Target, a bacterial superoxide reductase: MGDWKNEKHVPGIHVERKDGELVIKTIIGEEIEHPNTLEHHIAWIKVFFQPEGFKFPIEVGSFEFNAHGEEEVFTKPEVVATVKTDKKGTVYAMSYCNIHGLWENSEEV

Starting design, a 75-residue minibinder: MAVYAYEYDEDTEVRVIIFRKNGRYHALIQLYPKVSDDKGRNLLDQEEVELDPDIDEEEAERQAKEAAERFIARQ

A model of the two together, with the target as the first chain:
Amino acid sequence: MGDWKNEKHVPGIHVERKDGELVIKTIIGEEIEHPNTLEHHIAWIKVFFQPEGFKFPIEVGSFEFNAHGEEEVFTKPEVVATVKTDKKGTVYAMSYCNIHGLWENSEEV
Amino acid sequence: MAVYAYEYDEDTEVRVIIFRKNGRYHALIQLYPKVSDDKGRNLLDQEEVELDPDIDEEEAERQAKEAAERFIARQ
Repeated sequence: MGDWKNEKHVPGIHVERKDGELVIKTIIGEEIEHPNTLEHHIAWIKVFFQPEGFKFPIEVGSFEFNAHGEEEVFTKPEVVATVKTDKKGTVYAMSYCNIHGLWENSEEV
Repeated sequence: MAVYAYEYDEDTEVRVIIFRKNGRYHALIQLYPKVSDDKGRNLLDQEEVELDPDIDEEEAERQAKEAAERFIARQ
């Protein structure tokens, strides 16, 4: 059988370029939902854009997913960053599961 | 992504990511066990350091290395 950890943890990256904007949606557990309890959750994500020809990524956003069931309130592990740019480059996403650690993905845009 | 790695011991390493945030260079310093890239990595400790303003990339790399050395020394 396959290893379901990658499908739950690797951040999904979906990018749309529209009217001089790069709309970056990241979502963890898109295909196979990740647990969202106090004991086991996706805690945070950092999103970067590295323009083509630039040596370093630029952090375009970060988010802490801090509600894990109190009063039946849950923060979904997804975020949208809208970046005004015409530049090509690479999107990087870095997320953290409090049980299974650090997970990363990238996408050229 | 500009990533620099330092071996901490046989089983762990320190990773340093240099990036731009709010007009400054930052160094994200992470300690974790050695694992393949196709697996998640347990994060044993982490620190983000904002580097001096108005520096070039060579100075940013130097400052990030110094931050990593301080991070390692206090582990």

The site lay mainly on the target's β-strands. It included aromatic and nonpolar residues (W44, F48, Y92, M94, Y96, L102), charged residues (K46, E59, E104) and the loop from K55 to P57. In the starting design, the binder's second strand paired with the target backbone at P57 and E59, and a binder loop made backbone hydrogen bonds with target L102.

All structures and outcomes described here were computed, and none came from a binding measurement. Each variant was built on and compared with the reference, the best design up to that point, which was initially the starting design.

## Variant 1: R20F

R20F left predicted affinity essentially unchanged. In the binder's second strand, R20 had packed against target F54 and I58 while its backbone hydrogen-bonded to P57 and E59. Phenylalanine kept the backbone pairing and the I58 contact but lost F54, suggesting that an aromatic ring offered no advantage here. Elsewhere, binder L43 reached target L102 and binder E61 reached target F56, while binder E57 lost its salt bridge to target K55.

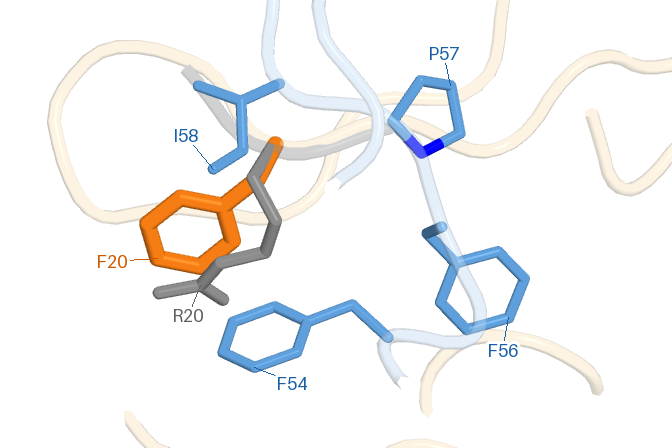
R20F near target F54, F56, P57 and I58, with the old side chain in gray, the new one in orange and target residues in blue. Here and below, any dashes link polar atoms that lie close in one sampled model; only those that persist from model to model count as bonds in the text.

## Variant 2: L28I/E57K

Predicted binding was weaker with L28I/E57K. In the binder's third strand, isoleucine retained leucine's packing against target K46 but no longer reached M94. In the binder's helix, E57K removed the packing and salt bridge with target K55, leaving only the F56 contact. Poorer nonpolar fit or a positive charge near K55 could have been responsible, but the replacements were not tested separately.

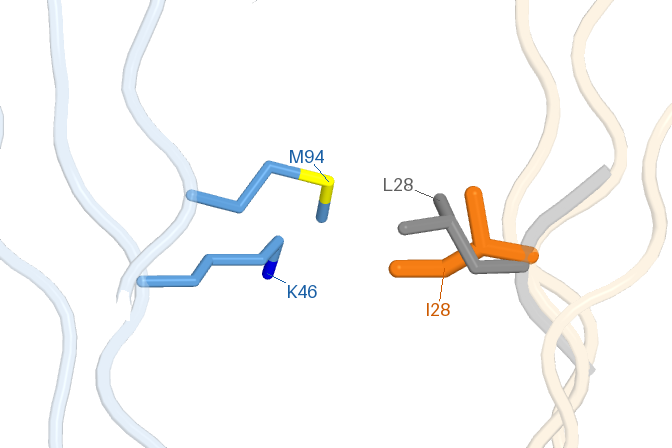
L28I beside target K46 and M94.

## Variant 3: M1L

With M1L, predicted affinity stayed about level. Leucine at the binder's N-terminus kept methionine's packing against target P57 and Y92 and added F48. The backbone hydrogen bonds to target Q50 and Y92 disappeared, as did the contact of binder A2 with target F56. Gains and losses may have balanced, with either nonpolar side chain suiting this aromatic patch.

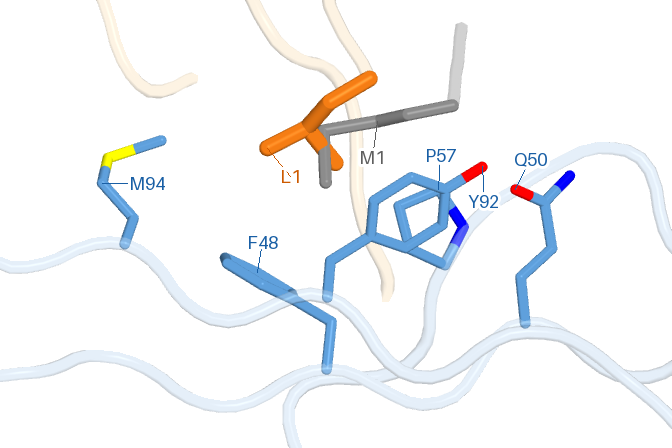
M1L among target F48, Q50, P57, Y92 and M94.

## Variant 4: L28F

L28F made no appreciable difference to predicted binding. The ring kept the contact with target M94 and exchanged K46 for W44, so the position apparently had room for a larger hydrophobic residue. Binder K39 also gained packing against target V10 and hydrogen bonds to E104 and N105, without a net benefit.

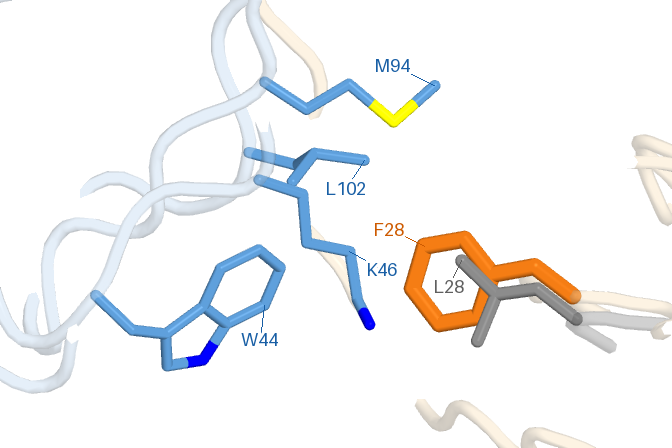
L28F with target W44, K46, M94 and L102.

## Variant 5: D38E

Predicted affinity was similar after D38E. The aspartate, in a binder loop, had only grazed target N6, and the longer glutamate found no consistent partner. Keeping the same charge at the edge of the interface probably changed little.

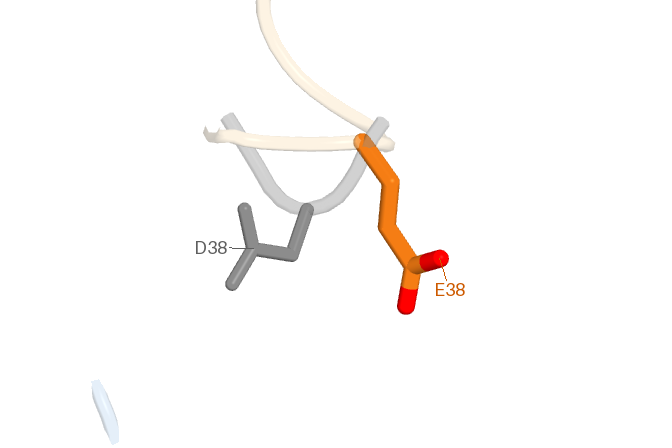
D38E, with no target residue near enough to be drawn.

## Variant 6: F19L

F19L had little effect on predicted affinity. Binder F19, in the second strand, had lain against target F48, P57 and E59, whereas the smaller leucine touched only F48. Nonpolar contact with F48 may therefore have been the most useful part of this packing.

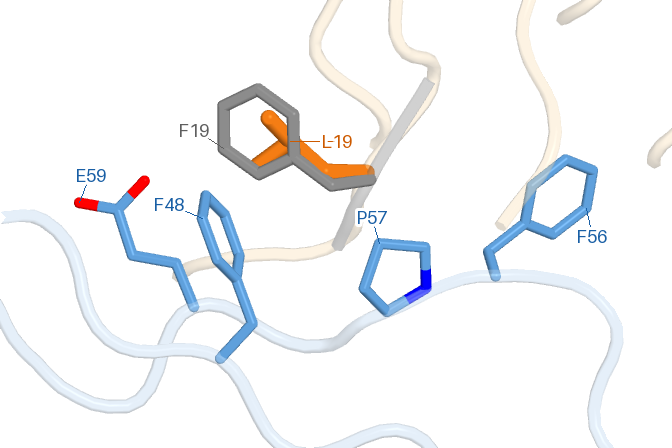
F19L beside target F48, F56, P57 and E59.

## Variant 7: R20Q

R20Q increased predicted affinity and became the reference. Glutamine preserved the backbone pairing with target P57 and E59 and the packing against I58, but gave up F54. Binder L43 gained target L102, binder E61 gained target F56, and binder E57 lost its salt bridge to target K55. The same shifts had accompanied R20F without benefit, so the contacts did not explain the gain. Nor could removal of the positive charge alone, which both replacements shared. A smaller polar side chain may simply have suited this strand edge better.

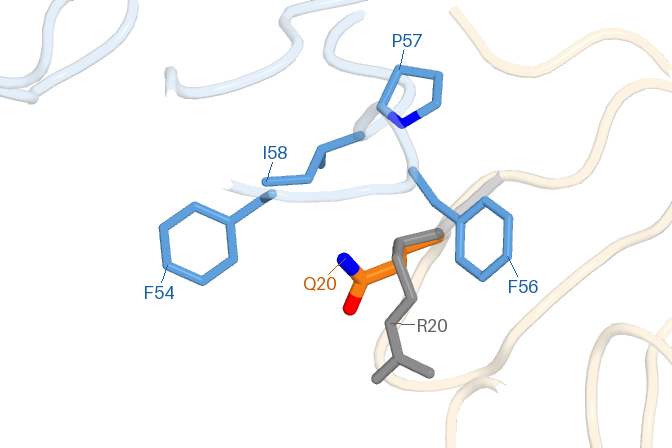
R20Q near target F54, F56, P57 and I58.

## Variant 8: Y32N/Q46M

Y32N/Q46M gave stronger predicted binding, and both replacements joined R20Q in the reference. Binder position 32, in the third strand, had no persistent target contact before or after. In the fourth strand, binder Q46 had only brushed target W44, whereas methionine packed against it. A flexible nonpolar side chain suits an indole ring, making this a plausible source of the gain, although neither replacement was isolated.

Elsewhere, binder M1 gained target F48, binder Q30 gained target L102, and binder K39 shifted its packing from target W103 to V10. Binder A2 lost target F56, and binder R15 lost its salt bridge to target E104.

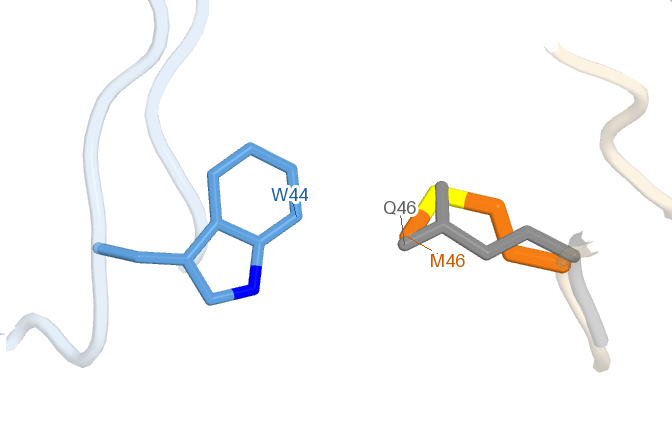
Q46M next to target W44.

## Variant 9: Y4D/G40V

Predicted affinity decreased with Y4D/G40V. In the binder's first strand, Y4 had packed against target F56, and aspartate made no lasting contact in its place. At binder loop position 40, glycine had skimmed target L102 and W103, and valine added only a marginal touch with H100. The salt bridge to target E104 passed from binder R41 to R15. Lost aromatic packing or a less accommodating loop backbone could each have contributed, and their effects could not be separated.

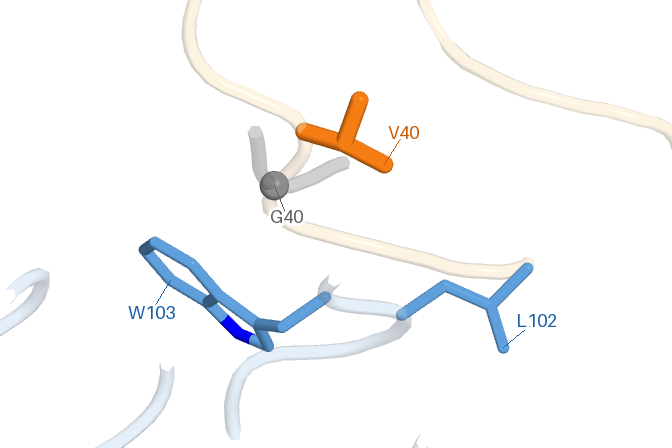
G40V beside target L102 and W103.

## Variant 10: A2P

A2P produced no clear change in predicted binding. In the current reference, binder A2 had no stable target contact. Proline came near target Q50, K55, P57 and Y92, but probably touched them too lightly to help.

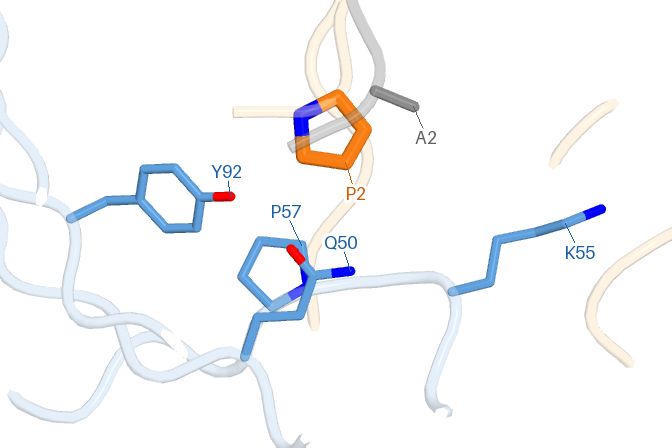
A2P near target Q50, K55, P57 and Y92.

## Variant 11: R41Q

R41Q weakened predicted binding. This binder loop residue kept its backbone hydrogen bonding to target L102, but neutral glutamine could not reproduce arginine's salt bridge with E104. The result suggested that the charge pair was useful, although binder L28 also lost contact with target K46.

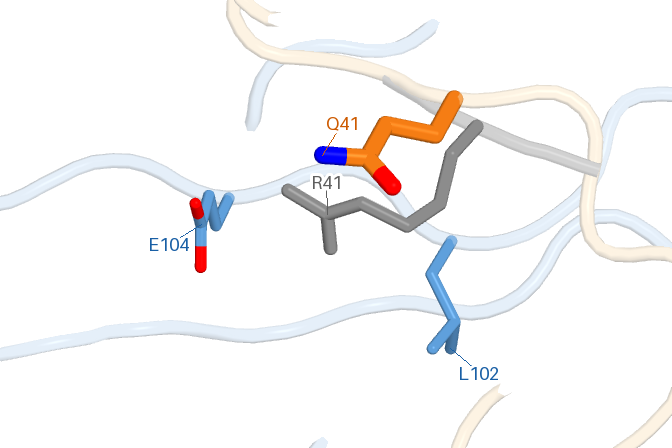
R41Q with target L102 and E104.

## Variant 12: K21W

A decrease in predicted affinity followed K21W. Binder K21, in the second strand, had packed against target E59 while lying close to the like-charged K46. Tryptophan removed that potential repulsion and still touched E59, but binder L28 lost its packing against target K46. The bulky, uncharged ring may have fitted this charged surface less well than a slender lysine.

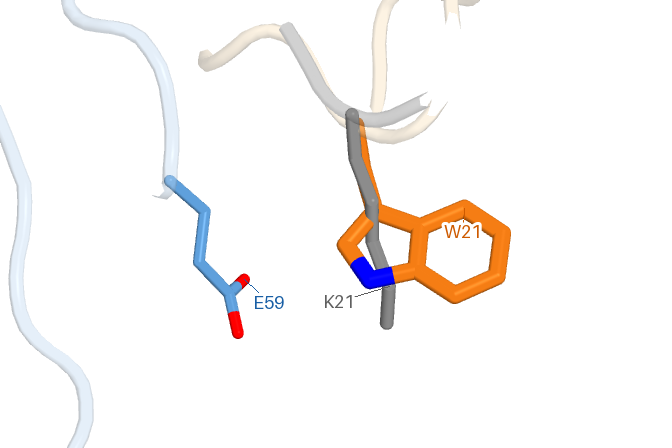
K21W next to target E59.

## Variant 13: M1Q

M1Q lowered predicted affinity. Glutamine retained the packing against target P57 and Y92 and the backbone hydrogen bond to Y92, but lost F48. Binder R15 regained its salt bridge to target E104, while binder L28 lost target K46. Since leucine had been tolerated in the starting design, the aromatic patch appeared to prefer a nonpolar side chain to an amide.

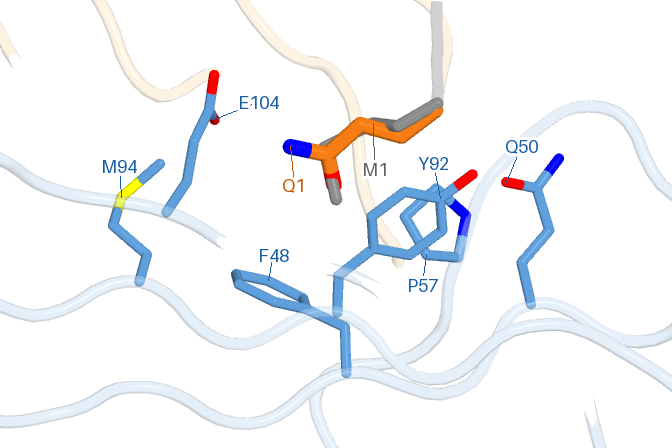
M1Q with target F48, Q50, P57, Y92, M94 and E104.

## Variant 14: F19Y

For F19Y, predicted binding was weaker. Tyrosine touched target F48, P57 and E59 just as phenylalanine had, so its own contacts offered no explanation. The hydroxyl may have been costly to bury at a position that had accepted nonpolar leucine. Binder L28 again lost target K46, though L28F had shed that contact without a net penalty.

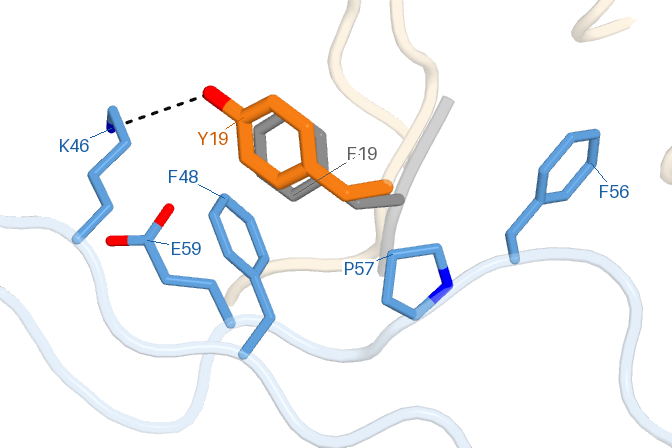
F19Y among target K46, F48, F56, P57 and E59.

## Variant 15: K21R/R41Y

K21R/R41Y reduced predicted affinity. At binder position 21, arginine traded packing against target E59 for a salt bridge and remained close to the positive K46. At binder position 41, tyrosine kept the backbone bonding to target L102 and added packing against it, but replaced the E104 salt bridge with a hydrogen bond. Elsewhere, binder R15 paired with target E104, binder E48 no longer lay near the like-charged target E59, and binder L28 lost target K46. The outcome echoed R41Q and was consistent with a preference for arginine at 41, though K21R could also have contributed.

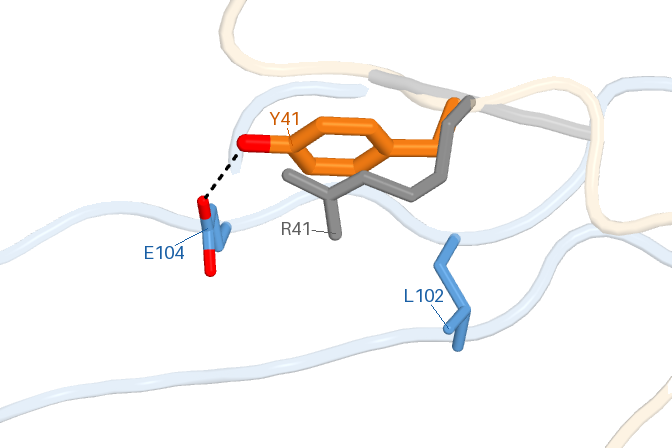
R41Y with target L102 and E104.

## Variant 16: L28D

Predicted affinity fell with L28D. Aspartate formed a salt bridge with target K46 but gave up leucine's packing against K46 and M94. Salt bridges also appeared between binder R15 and target E104 and between binder K21 and target E59, while binder Q30 lost target L102. The added charge pairs apparently did not repay the lost nonpolar contact and the likely cost of drawing a carboxylate out of water.

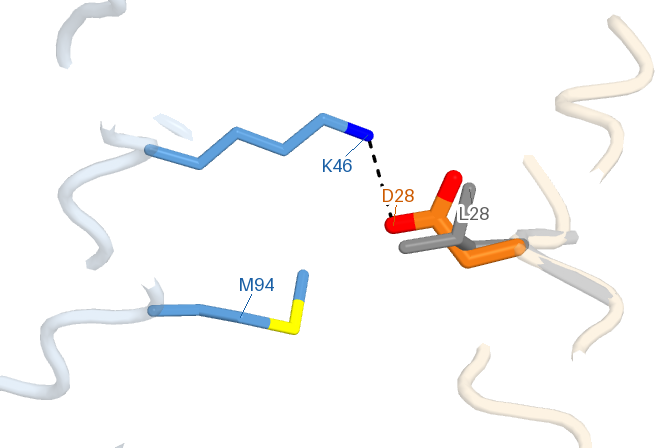
L28D beside target K46 and M94.

## Final design and target preferences

The best design overall was R20Q/Y32N/Q46M: MAVYAYEYDEDTEVRVIIFQKNGRYHALIQLNPKVSDDKGRNLLDMEEVELDPDIDEEEAERQAKEAAERFIARQ

Its predicted binding was far stronger than that of the starting design, and its interface was modelled with confidence.

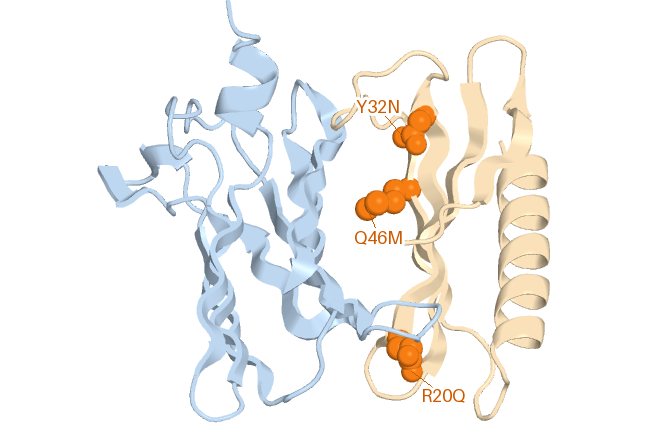
The final complex, with the target in pale blue, the binder in pale orange and side chains that differ from the start as orange spheres.

The predictions favored nonpolar side chains over a framework of backbone hydrogen bonds, which joined binder position 20 to target P57 and E59, and binder position 41 to target L102. Methionine or leucine suited binder position 1, against target F48, P57 and Y92. Phenylalanine or leucine suited position 19, against target F48, and position 28, against target M94. Methionine at binder position 46, on target W44, was favored too, though tested only with Y32N. Binder Y4, I18 and Y25 covered target F56, and binder L43 covered target Y96 and L102, but their individual contributions were not established.

Among polar residues, the predictions favored glutamine at binder position 20, lysine at 21 near target E59, and arginine at 41 opposite target E104. They argued against glutamine at binder position 1, tyrosine at 19, tryptophan at 21, aspartate at 28 and loss of the positive charge at 41. Above all, they disfavored trading nonpolar packing for polar groups, even when the trade created a salt bridge.